# Nanobody substitutions against a Thermotogota PRC-barrel protein

The nanobody covered a patch of the target built mostly from loops and short helical stretches, where charged side chains lay beside hydrophobic ones. The target was a PRC-barrel domain-containing protein from Thermotogota, possibly a single domain of it.

Target sequence: METRLRWGAKVISSDGKNLGRLTRVVVHPVNNEVTHIVIEKGMFNRKAKLVPINSIYFAAPDEIRLRVKASEVEKLQDFEEIYFITGEGAEGRVTPVYWLRPVGDYAELYPLPSFSVSSNISEDSTAIEPGALIITAEDKEAGRVRSILLDETGHITHLVIEISSQGKKKEKLLPIDWVTEIEQSSVKVSASYIMLEKLPDKDE

Starting nanobody (VHH): QVQLQESGGGLVQPGGSLRLSCAASGTIDPIKFMGWYRQAPGKERELVASISIGGSAIYAESVEGRFTISRDNVKNTLYLQMNSLKPEDTAMYYCRDLKDNSWGQGTQVTVSS

Residues are numbered sequentially along each chain, not by an antibody scheme. Every structure and binding outcome here was predicted by computation, and none was measured. Each candidate was made from, and compared with, the baseline, meaning the best design up to that point.

## 1. D100Y

D100Y in CDR3 was predicted to diminish binding. Neither the aspartate nor the tyrosine kept a steady contact with the target, so the contacts did not explain the loss.

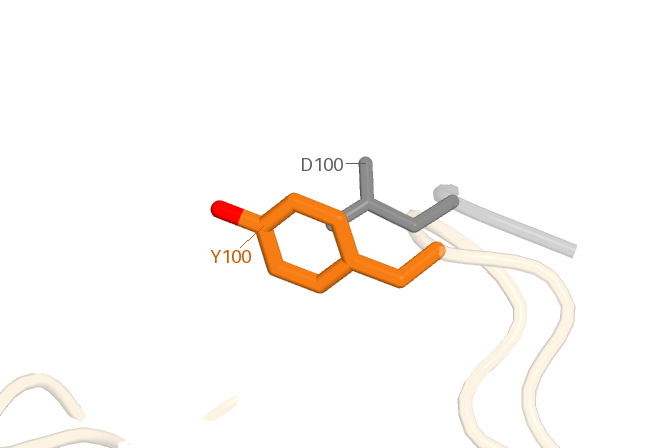
Close-up of D100Y, with the old side chain gray, the new one orange, and no target residue (blue in these views) near enough to be drawn. Here and below, any dashes link polar atoms that lie close in one sampled model; the description keeps to bonds found in a majority of the models.

## 2. S50T

With S50T in CDR2, predicted affinity was far lower. The binder's Ser50 had hydrogen-bonded to the backbone of target Ser190, whereas this candidate could not be placed reliably on the target. Threonine keeps the hydroxyl but adds a methyl group, which suggested a site with little spare room.

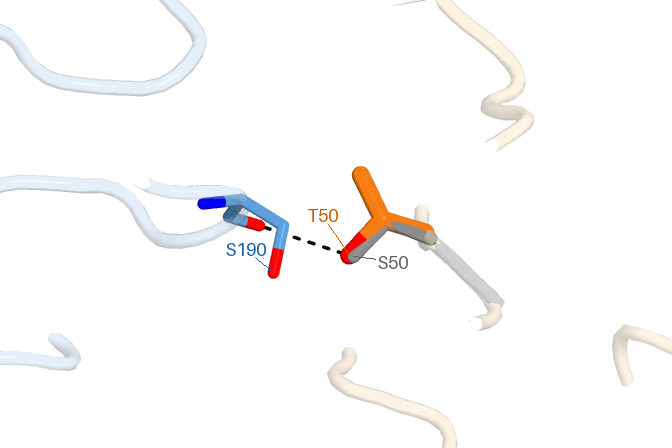
S50T beside target Ser190.

## 3. K99S

Predicted binding was sharply reduced by K99S in CDR3. The lysine had only grazed target Thr180 and Glu181, yet the serine candidate had no dependable bound arrangement. Such slight contacts did not explain this, though attraction to the glutamate or an effect on loop shape may have mattered.

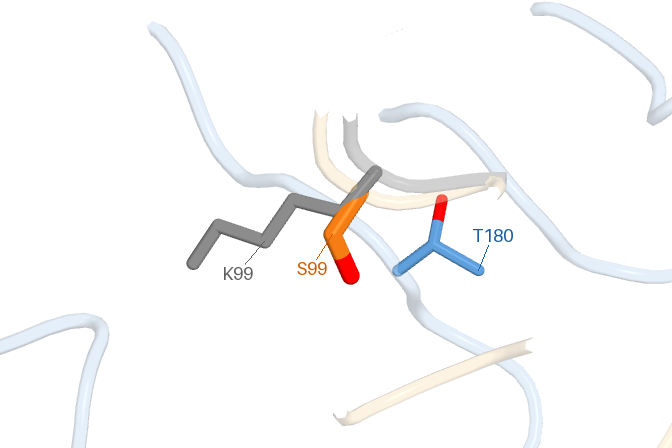
K99S near target Thr180.

## 4. F33H

F33H in CDR1 was predicted to boost binding. Phenylalanine had packed against target Val179 and Thr180, while histidine kept only Thr180. In CDR2, however, the binder's Ser52 and Ser56 gained hydrogen bonds to target Asp177. The smaller, more polar ring may have let that loop settle against the aspartate. This candidate became the baseline.

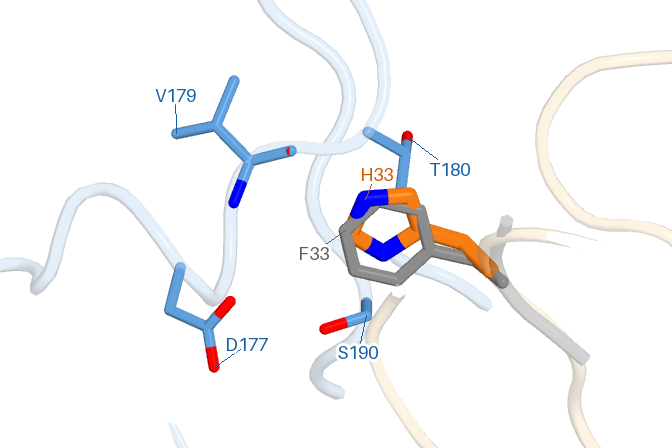
F33H with target Asp177, Val179, Thr180 and Ser190.

## 5. L98I

L98I in CDR3 left predicted binding essentially unchanged. Leucine had rested on target Thr180 and Ser190. Isoleucine kept Ser190 and traded Thr180 for packing and a backbone hydrogen bond with target Lys188. Possibly offsetting this, the binder's Arg96 came near that lysine's like charge, and its Leu47 lost target Ala137. The baseline kept leucine.

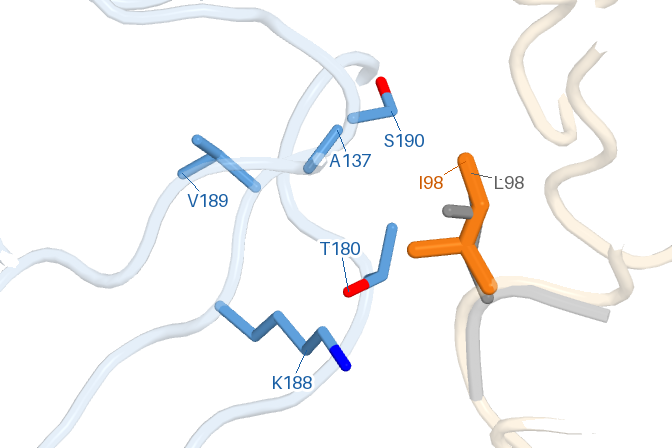
L98I with target Thr180, Lys188 and Ser190.

## 6. S50D

The CDR2 substitution S50D made the nanobody much less likely to bind, by the model. Serine's hydrogen bond to the target Ser190 backbone gave way to a complex too uncertain to interpret. Aspartate adds charge and, like threonine, bulk, again suggesting that a small hydroxyl side chain fitted best.

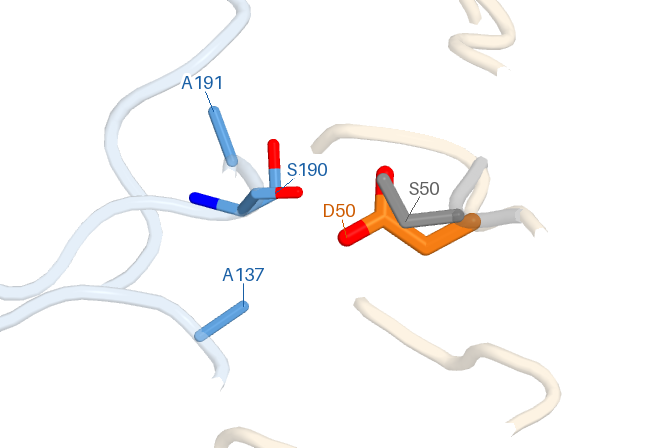
S50D laid onto the earlier design's pose, with target Ala137, Ser190 and Ala191.

## 7. I58P

Predicted affinity increased with I58P in CDR2. Proline packed against target Trp178 and Met195, just as isoleucine had. Elsewhere, the binder's Gly54 gained a backbone hydrogen bond to target Asp177, and its Leu47 reached target Ser192. Proline restricts the backbone and may have held CDR2 in a better-fitting shape. The new baseline carried F33H and I58P.

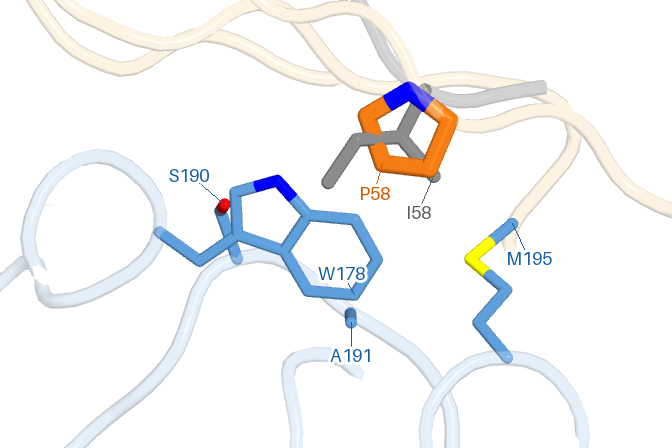
I58P with target Trp178 and Met195.

## 8. L98V

For L98V in CDR3, predicted affinity decreased steeply. Valine retained leucine's contact with target Thr180 but lost Ser190, probably because it has less reach than leucine or isoleucine. The binder's Gly54 and Ser56 also lost hydrogen bonds to target Asp177. New ones, from binder His33 to the Asp177 backbone and from binder Ser56 to target Trp178, apparently did not compensate.

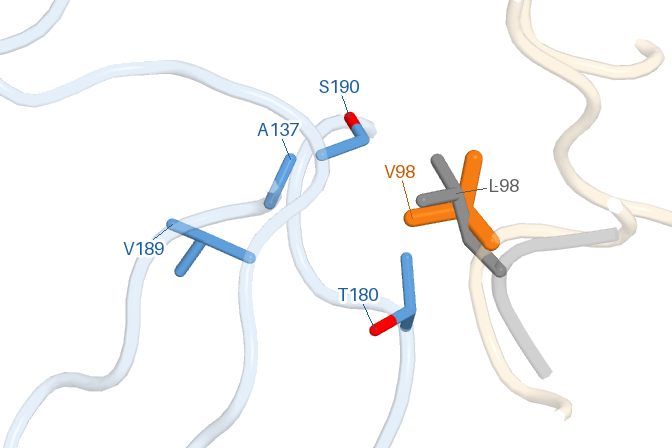
L98V with target Thr180 and Ser190.

## 9. R96I

R96I in CDR3 was predicted to diminish binding greatly. Arginine had formed a salt bridge with target Asp139 and a hydrogen bond to the target Ala137 backbone. Isoleucine's side chain can do neither, and it made no lasting contact. The binder's Tyr37 and Leu47 lost some packing as well, suggesting that arginine anchored this region. A new salt bridge from binder Glu64 to target Lys198 did not rescue the candidate.

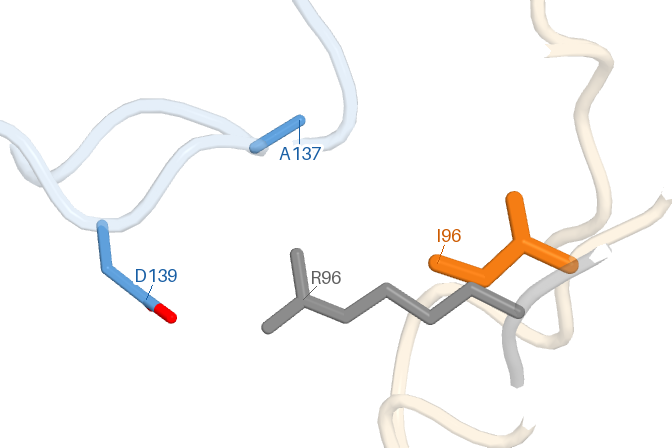
R96I with target Ala137 and Asp139.

## 10. L98D

With L98D in CDR3, predicted binding was heavily reduced. Leucine had packed against target Thr180 and Ser190, but the model found no convincing complex for aspartate. Taken with the isoleucine and valine candidates, this pointed to a need for a hydrophobic side chain of sufficient size.

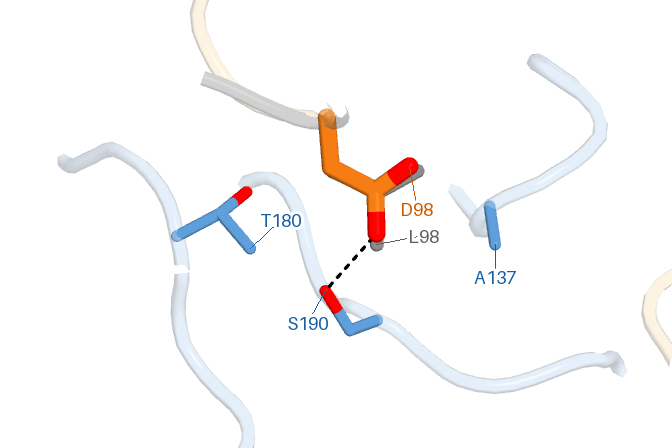
L98D with target Ala137, Thr180 and Ser190.

## 11. S52T

Predicted affinity stayed about level with S52T in CDR2. Threonine preserved serine's hydrogen bond and packing with target Asp177 and also touched target Trp178. Meanwhile, binder Glu61 lost its salt bridge to target Lys198, and binder Leu98 left target Thr180. These changes may have canceled out, and the baseline retained serine.

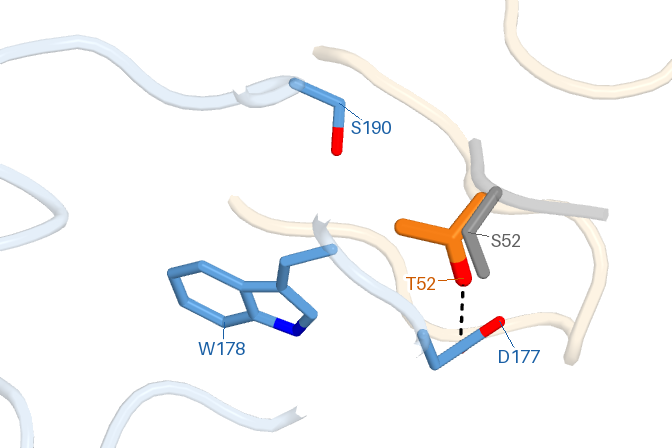
S52T with target Asp177 and Trp178.

## 12. P58L

The candidate with P58L in CDR2 was less likely to bind, by the model. Leucine covered target Trp178 and Met195 as proline had, but its neighbors shifted. The binder's Ser52 and Ser56 gained packing on Trp178, and its Ile53 gained a backbone hydrogen bond with target Asp177. However, Ser56 lost a hydrogen bond to Asp177, and binder Ser50 and Leu98 lost packing. Proline's advantage over both leucine and isoleucine thus seemed to lie in shaping the loop.

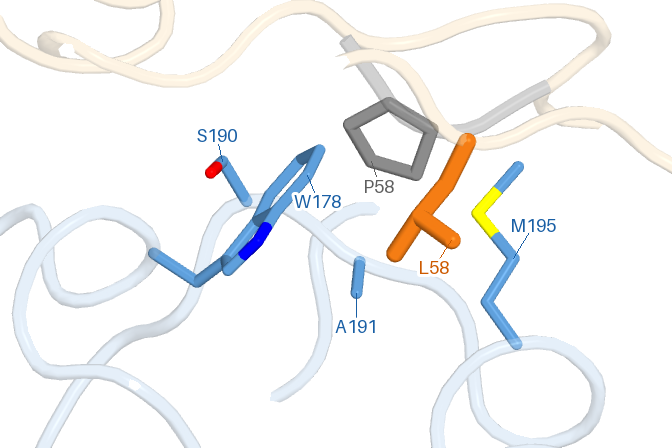
P58L with target Trp178 and Met195.

## 13. G55E

G55E in CDR2 gave a much lower predicted affinity. Glycine had just brushed target Asp177, and glutamate found no stable partner. The binder's Ser52, Gly54 and Ser56 all lost hydrogen bonds to Asp177. The turn may have needed glycine's flexibility, or the added negative charge may have repelled the aspartate.

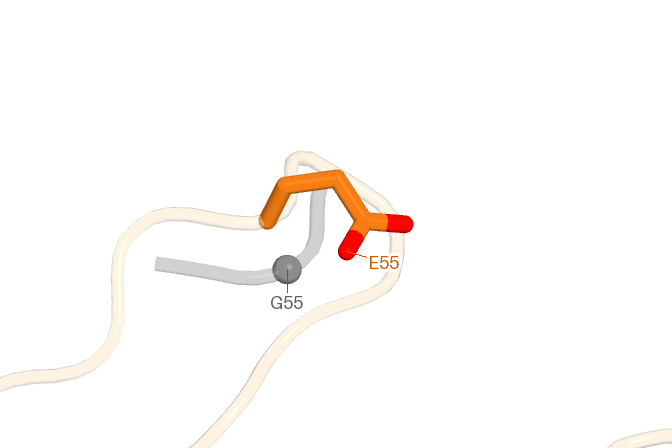
G55E, with no target residue near enough to be drawn.

## 14. G54E

G54E in CDR2 made little difference to predicted binding. Glycine's backbone hydrogen bond to target Asp177 was replaced by glutamate packing against that residue, despite their like charges. Binder Ser56 exchanged a hydrogen bond to Asp177 for one to target Trp178. The new contacts may have balanced the losses, and glycine stayed in the baseline.

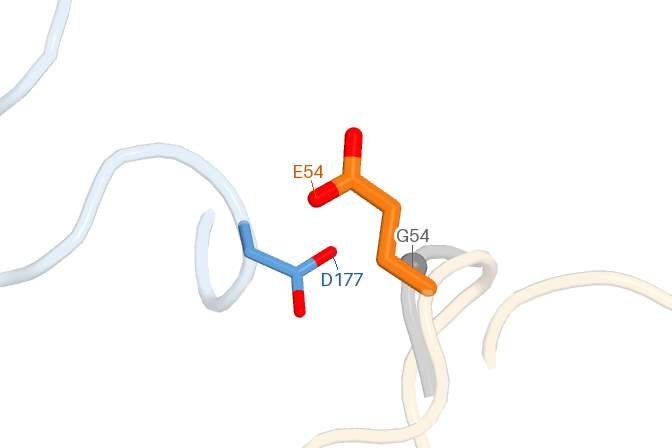
G54E beside target Asp177.

## 15. S52L

Predicted affinity fell substantially with S52L in CDR2. Serine had hydrogen-bonded to target Asp177, whereas leucine only packed against target Trp178. The binder's Gly54 and Ser56 lost hydrogen bonds to Asp177 too. Gains elsewhere, including a hydrogen bond from binder His33 to target Ser190, seemed a poor replacement for this polar network.

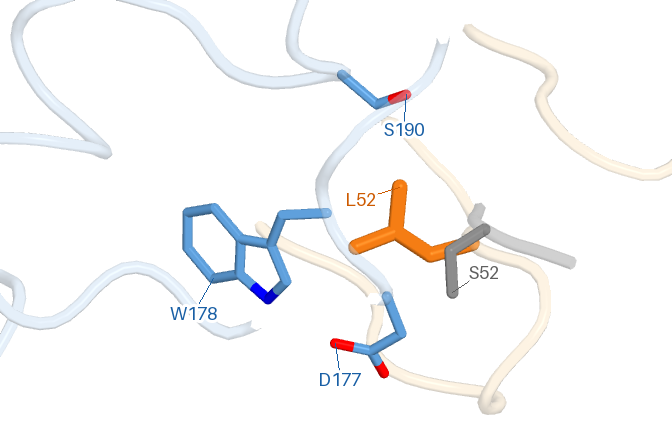
S52L with target Asp177 and Trp178.

## 16. S52V

S52V in CDR2 left the nanobody far less likely to bind, by the model. Valine touched target Trp178 but gave up serine's contacts with target Asp177, and binder Ser56 also lost a hydrogen bond there. Valine is nearly the same shape as the tolerated threonine, so the missing hydroxyl was the likely cause.

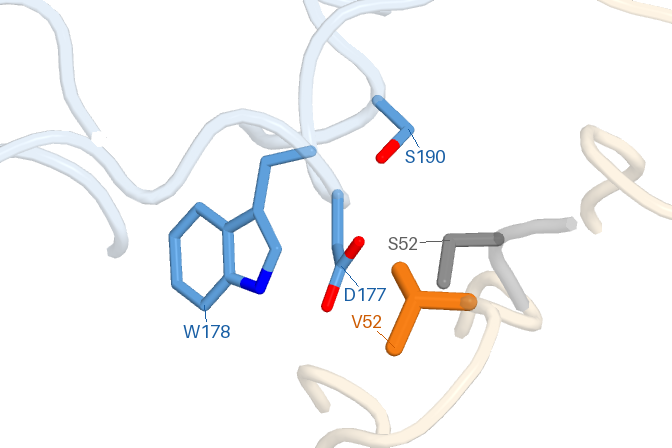
S52V with target Asp177 and Trp178.

## 17. S56N

With S56N in CDR2, predicted affinity decreased. Serine had hydrogen-bonded to target Asp177 through both backbone and side chain, while asparagine kept only the side-chain interaction. Its longer side chain may have held the backbone away from the aspartate.

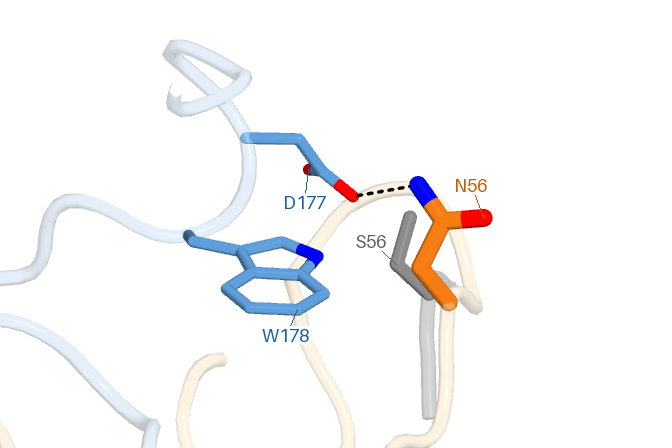
S56N with target Asp177 and Trp178.

## Final design

The best design overall was candidate 7, carrying F33H and I58P. Its predicted affinity was much higher than that of the starting nanobody, although the modelled interface was only moderately confident.

Final sequence: QVQLQESGGGLVQPGGSLRLSCAASGTIDPIKHMGWYRQAPGKERELVASISIGGSAPYAESVEGRFTISRDNVKNTLYLQMNSLKPEDTAMYYCRDLKDNSWGQGTQVTVSS

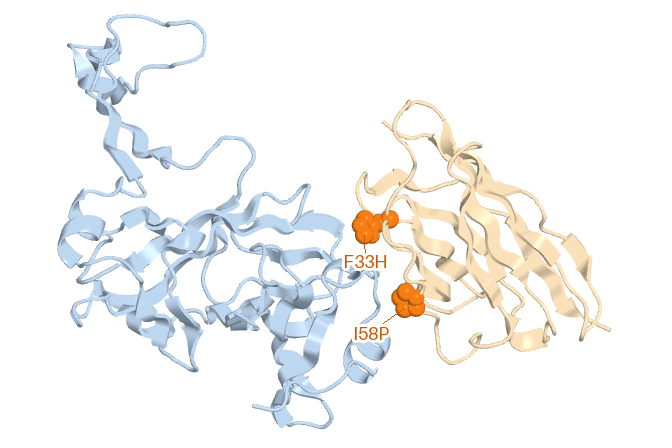
The final complex, with the target pale blue, the binder pale orange, and side chains that differ from the start as orange spheres.

## What the target wanted from a binder

Around target Asp177, the predictions favored small hydrogen-bonding residues in the binder's CDR2: serine or threonine at 52, serine at 56, and glycine at 55. Position 54 tolerated glutamate. Histidine at 33 and proline at 58, over target Trp178 and Met195, appeared to help by positioning this loop.

Near target Ser190, they favored serine at binder position 50 and leucine or isoleucine at 98. The binder's Arg96 suited target Asp139 and the Ala137 backbone, and its Lys99 and Asp100 were best left alone despite little or no contact. The framework residues Tyr37, Glu44, Leu47 and Glu61 also contributed contacts but were never varied.

The predictions argued against larger side chains at binder positions 50 and 56, losing the hydroxyl at 52, glutamate at 55, removing the arginine at 96, and a shorter or acidic side chain at 98.